Engineer: The site on this carbohydrate-binding protein from Corallococcus exercitus is mostly loops, where a tryptophan and several aliphatic side chains lie among polar groups. A binder has to cover the greasy parts without stranding hydrogen-bond partners away from water.

The target sequence: MLLLPTLALAADRGAWAPGVAYAVGDIASYGGKGYDCRQAHTSLVGWEPPNVLALWLERTGTPPADTQAPTA

The starting minibinder, 80 residues long: SNFNFNMGGGPDDAPAATLMMAMMKVVEEAPSREEAIEEGKKSLENMEKSIKKAGKGTKQPMRVVKKTKKLWDEYVAEVR

How do the two meet?

Analyst: All structures and outcomes here are computed predictions, untested by experiment. On binder helix 1, P15 and L19 touch target W47, while A22 and V26 meet target A54. On helix 2, S43, N46 and S50 gather around target N51, M47 lies against target W47, and I51 meets target V45. On helix 3, P61 and V64 reach target V45 and L44, respectively.

Engineer: Binder A22 rests against target A54. Is the A22T mutant predicted to bind better or worse than the start?

Analyst: Worse. Threonine keeps that contact, reaches target L55 and hydrogen-bonds to target Q39, so the contacts don't explain the drop. Its branched side chain may suit the helix less well than alanine.

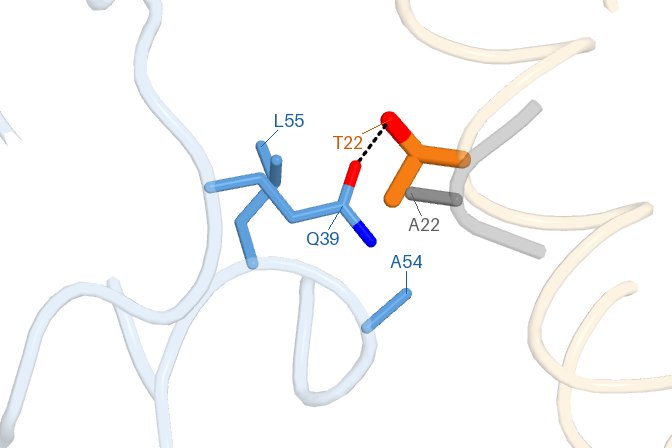
Binder A22T near target Q39, A54 and L55, with the old side chain gray, the new one orange and target residues blue. Dashes in these pictures mark polar contacts in a single prediction; the text goes by what most predictions agree on, which may be fewer bonds.

Engineer: Say we put V79I into binder helix 3, where the valine has no steady target contact. Gain, loss or no real change?

Analyst: No real change is predicted. Isoleucine makes no lasting contact either, and the start remains the current lead.

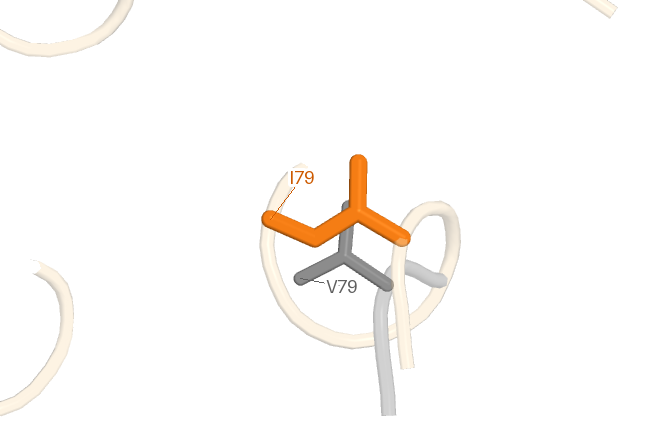
Binder V79I, with no target residue close enough to draw.

Engineer: Binder L19 touches target W47, and binder I51 touches target V45. What does L19Q/I51L do to predicted affinity?

Analyst: Reduces it sharply, and the mutant cannot be placed reliably on the target. A polar amide may be a poor partner for the tryptophan, but either substitution could be responsible.

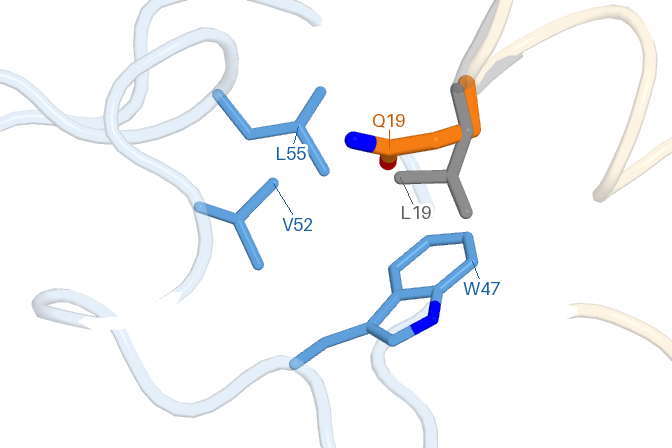
Binder L19Q, laid onto the earlier design's pose, near target W47, V52 and L55.

Engineer: Would you expect L19F alone, at that same contact with target W47, to loosen the hold?

Analyst: Yes, the modelled hold loosens, although phenylalanine touches target V52 and L55 as well as W47. The rigid ring may fit this space less comfortably than leucine.

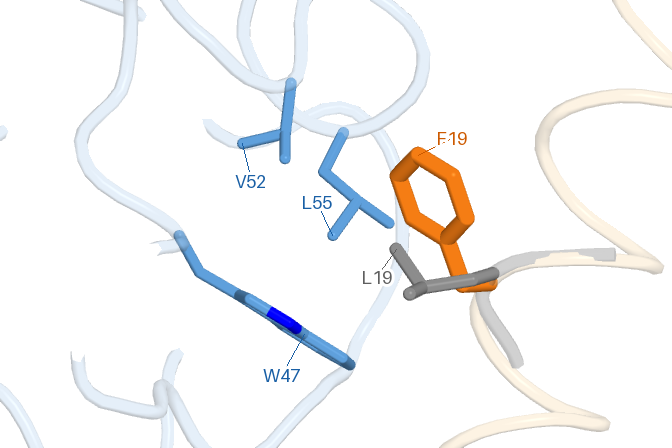
Binder L19F beside target W47, V52 and L55.

Engineer: R33, on binder helix 2, has no steady partner on the target. Would R33K do better or worse?

Analyst: Neither; predicted binding is about the same. Lysine keeps the positive charge and likewise stays out of the interface.

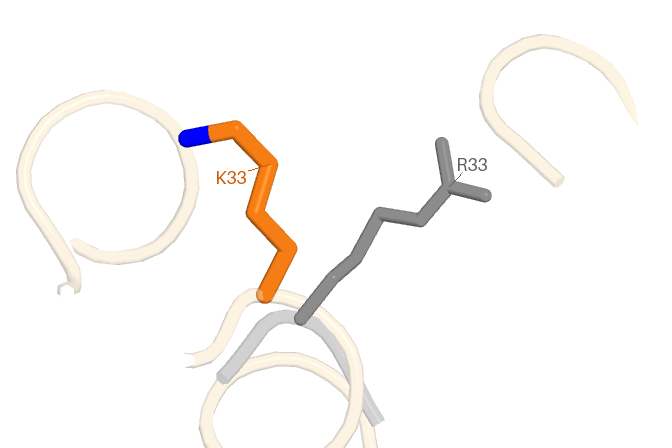
Binder R33K, with no target residue near enough to show.

Engineer: The binder's own A54, on helix 2, grazes target V45, and its V64 meets target L44. Gain or loss from A54R/V64F?

Analyst: A large predicted loss. Arginine settles against target V45, phenylalanine keeps target L44, and binder M47 picks up target N51. These contacts don't account for the loss, and neither substitution can be singled out.

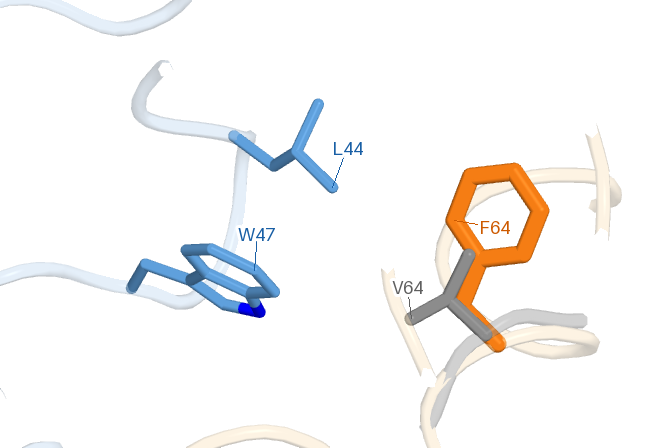
Binder V64F beside target L44 and W47.

Engineer: What does L19R do to affinity, replacing the binder leucine that lies on target W47?

Analyst: It greatly reduces predicted affinity, leaving no dependable bound arrangement. Burying a charge among hydrophobic side chains is probably costly.

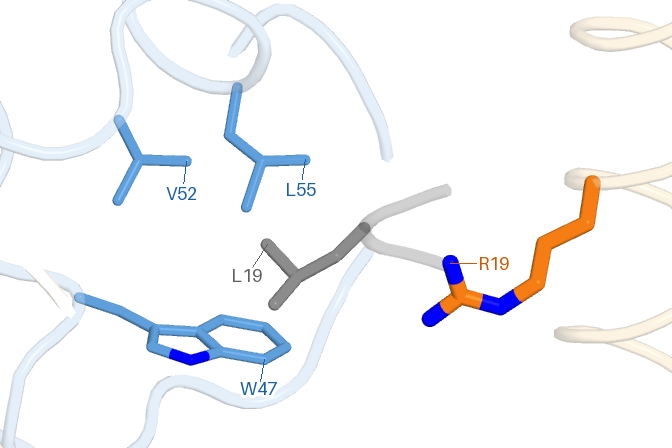
Binder L19R, laid onto the earlier design's pose, near target W47, V52 and L55.

Engineer: Binder P15 touches target L44 and W47. Would you expect P15F to loosen the hold?

Analyst: No, it is predicted to tighten it. Phenylalanine keeps both contacts and extends to target T42, so its broad ring plausibly covers surface that proline cannot reach. This mutant becomes the current lead.

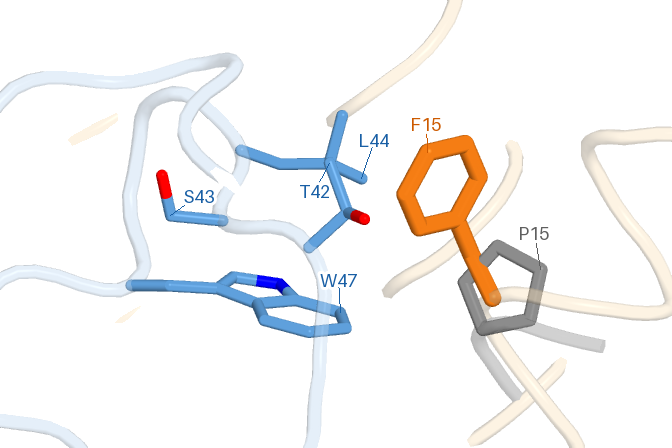
Binder P15F with target T42, S43, L44 and W47.

Engineer: Binder F15 now covers target T42, L44 and W47, and binder P61 meets target L44 and V45. Is F15M/P61Y better or worse than the current lead?

Analyst: Far worse, by prediction. Methionine gives up target T42, while tyrosine keeps proline's partners. Binder T18 gains target W47 and binder M47 gains target N51, but binder V64 loses target L44. Removing one ring, adding the other, or both could disturb the fit.

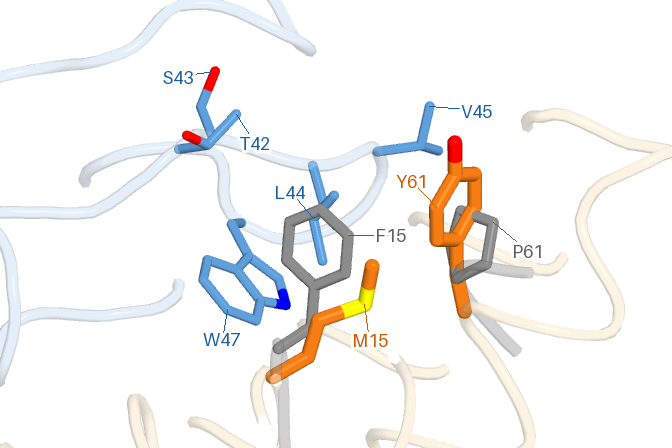
Binder F15M/P61Y with target T42, S43, L44, V45 and W47.

Engineer: Binder G57, in a loop, just brushes target V45, which P61 touches along with target L44. Say we introduce G57L/P61W. Gain or loss?

Analyst: A heavy computed loss, with no trustworthy placement to read contacts from. The loop may need glycine's flexibility, or tryptophan may be too bulky for proline's place.

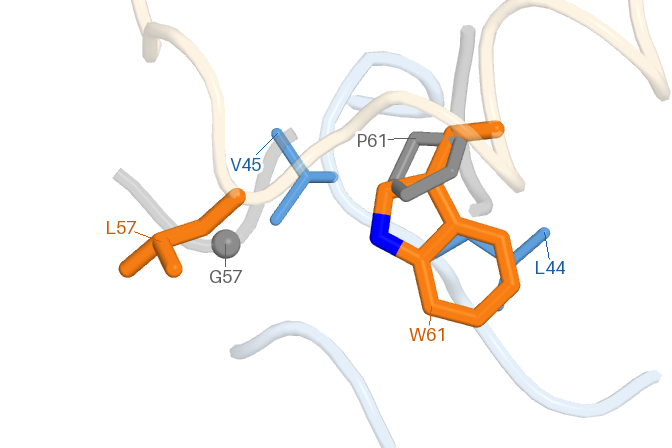
Binder G57L/P61W near target L44 and V45.

Engineer: On binder helix 1, T18 skims target A40 and H41, and L19 leans on target W47. What does T18A/L19A do to affinity?

Analyst: Predicted affinity falls steeply. Binder A18 skims the same residues plus target L55, and A19 still reaches target W47. A methyl group probably covers too little of that ring, though T18A could contribute too.

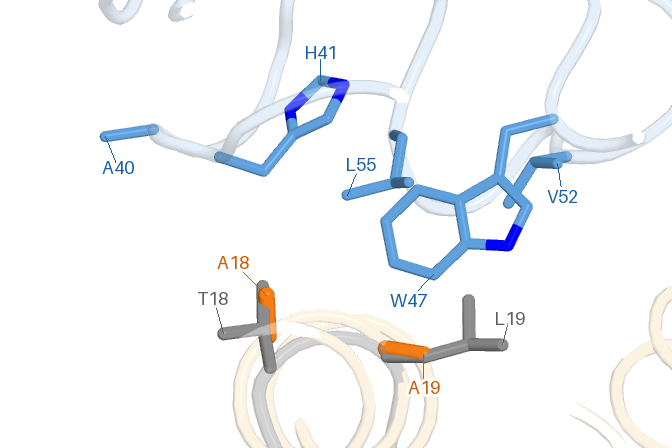
Binder T18A/L19A with target A40, H41, W47, V52 and L55.

Engineer: Binder F15 lies across target T42, L44 and W47, while M23, on the same helix, hardly reaches target A54. Would F15W/M23L loosen the hold?

Analyst: No, the computed hold tightens, and both substitutions enter the current lead. Tryptophan keeps those contacts and adds a hydrogen bond to the backbone of target T42. Binder L23 stays marginal, and binder M47 gains target N51. The indole NH, a donor that phenylalanine lacks, is a plausible reason, but its effect isn't separated from that of M23L.

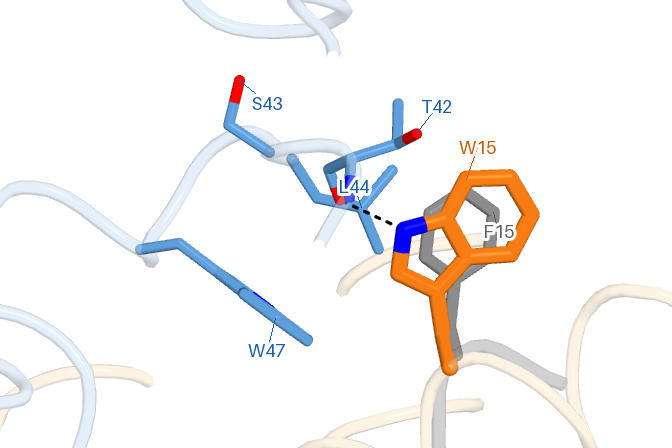
Binder F15W with target T42, S43, L44 and W47.

Engineer: Binder M47 now nestles among target G46, W47, N51 and V52, and binder L19 shares that tryptophan. Would L19I/M47K be better or worse?

Analyst: Far worse in the predictions, and how it would sit is uncertain. Lysine may bring charge into a largely nonpolar contact, while isoleucine's different branching could also spoil the fit.

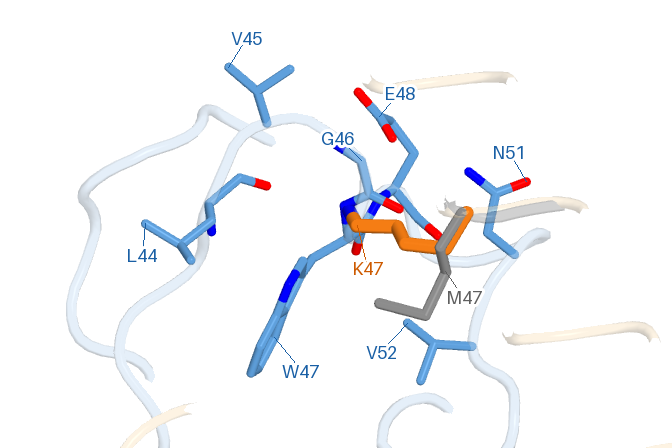
Binder M47K, laid onto the earlier design's pose, amid target residues including G46, W47, N51 and V52.

Engineer: Binder W15 hydrogen-bonds to target T42 and covers L44 and W47 there, while binder N46 touches target N51. Gain or loss with W15S/N46Y?

Analyst: A large loss is predicted. Serine only grazes target L44 and W47. Tyrosine keeps target N51, binder M47 loses it, and binder L23 closes on target A54. Losing the aromatic cover is a likely cause, though N46Y may share the blame.

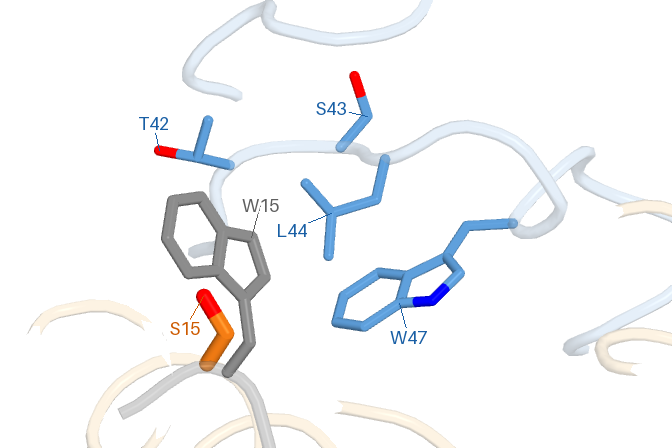
Binder W15S with target T42, S43, L44 and W47.

Engineer: What does L23I/M47Q do to affinity? Binder L23 lightly touches target A54, and M47 spans target G46, W47, N51 and V52.

Analyst: It cuts predicted affinity severely. Isoleucine remains peripheral. Glutamine touches target G46 and N51 and hydrogen-bonds to target W47 and the N51 backbone, but loses target V52. Those bonds may not repay the cost of stripping water from an amide, although L23I confounds the comparison.

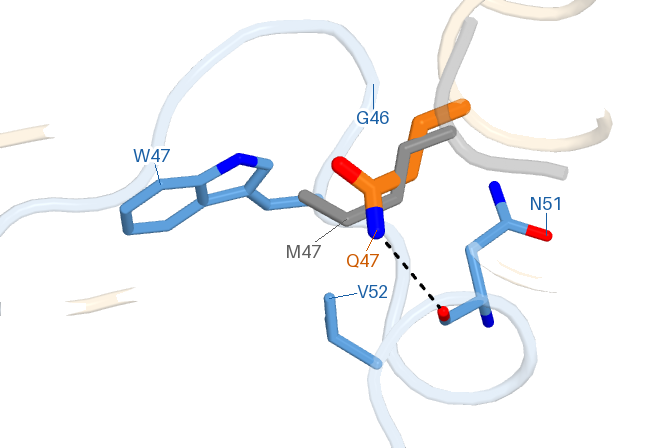
Binder M47Q with target G46, W47, N51 and V52.

Engineer: Would you expect W15Q/L23M to loosen the hold? It replaces the binder's indole on target T42, L44 and W47, and the leucine skimming target A54.

Analyst: Yes, the predicted hold loosens greatly. Glutamine still bonds to the backbone of target T42 and touches target L44 and W47, but no longer lies snugly against T42. The restored methionine stays marginal. This suggests that the hydrogen bond cannot stand in for the ring, though the substitutions come together.

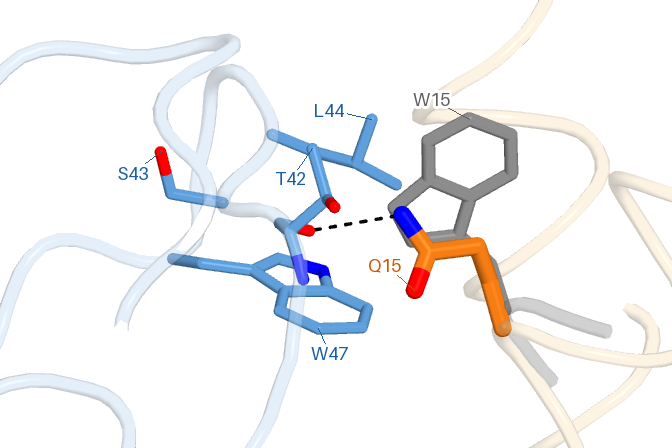
Binder W15Q with target T42, S43, L44 and W47.

Engineer: Binder L19 still rests on target W47. With W15 and L23 in place, is L19F better or worse than the current lead?

Analyst: Predicted binding is far worse. Phenylalanine again reaches target W47, V52 and L55, but binder M47 loses target N51 and V52. The ring may be crowding its neighbour out.

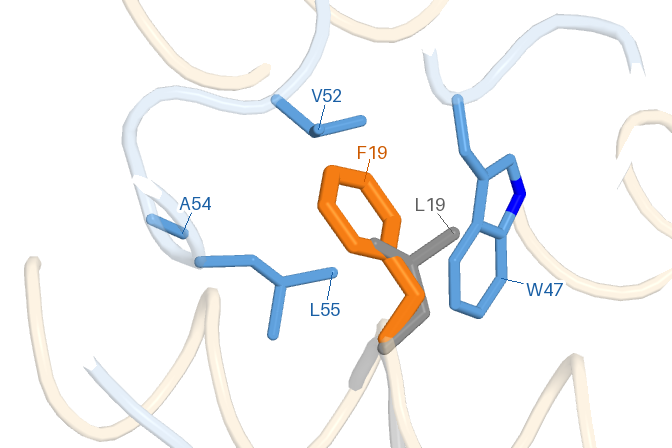
Binder L19F with target W47, V52, A54 and L55.

Engineer: Binder S50 hydrogen-bonds to target N51. Say we make S50T. Gain, loss or no real change?

Analyst: No real change in computed binding. Threonine retains a hydroxyl and the bond, and its added contact with target G46 brings no evident benefit. Serine stays.

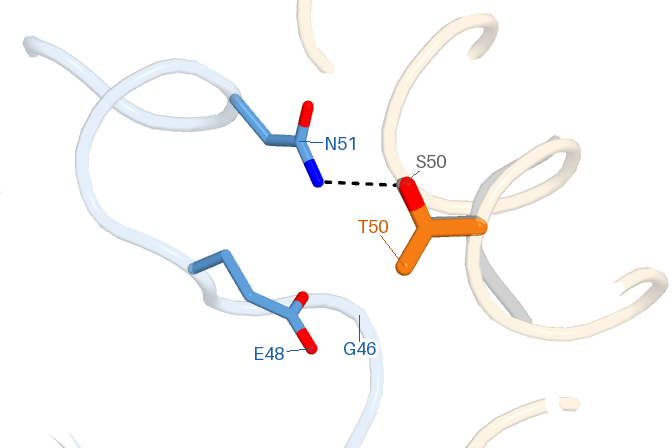
Binder S50T with target G46, E48 and N51.

Engineer: What does S50A do to affinity, removing the binder hydroxyl that bonds to target N51?

Analyst: It leaves predicted affinity about the same. Alanine only brushes target G46, E48 and N51. Binder S43 also loses its bond to the target N51 backbone, and binder I51 loses target V45. Perhaps these hydrogen bonds are worth little more than bonds to water. The current lead stands.

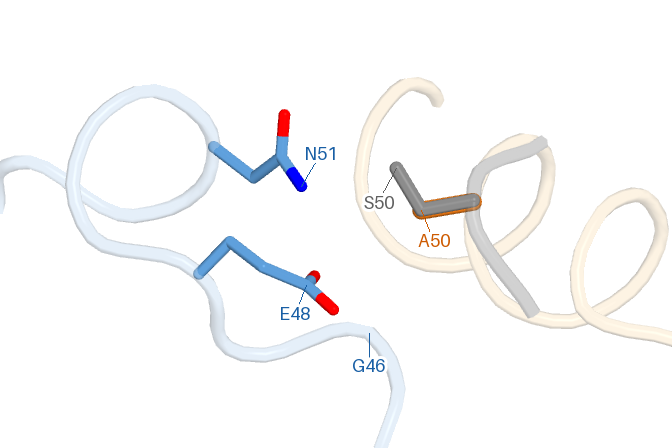
Binder S50A with target G46, E48 and N51.

Engineer: Which design comes out best overall?

Analyst: The one carrying P15W/M23L relative to the start. It is predicted to bind far better than the starting design, with a confidently modelled interface.

Its sequence: SNFNFNMGGGPDDAWAATLMMALMKVVEEAPSREEAIEEGKKSLENMEKSIKKAGKGTKQPMRVVKKTKKLWDEYVAEVR

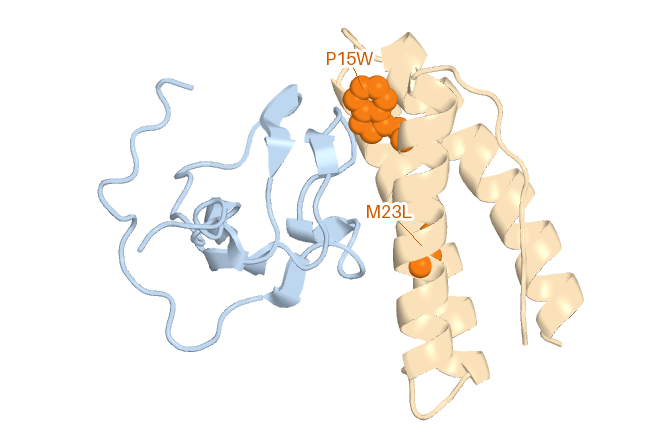
The whole final complex, with the target pale blue, the binder pale orange and side chains that differ from the start as orange spheres.

Engineer: So what does this target want from a binder?

Analyst: The predictions favor well-fitted hydrophobic cover around target W47. At binder position 15, that means a large aromatic reaching target T42, L44 and W47, with tryptophan adding a backbone hydrogen bond. At 19 they favor leucine: phenylalanine and arginine each do worse alone, as do glutamine, alanine and isoleucine in paired substitutions. At 47 they appear to favor flexible, nonpolar methionine, though that evidence comes only from pairs.

Around this core, alanine is preferred to threonine at binder position 22, which joins V26 against target A54. Binder I51, P61 and V64 cover the target's L44 and V45 stretch, and paired substitutions putting aromatics at 61 or 64 all fare badly. Binder S43, N46 and S50 meet target N51, but position 50 accepts threonine or alanine. The predictions argue against charged or polar replacements in the core, extra bulk at 19, and counting a new contact or hydrogen bond as a gain in itself.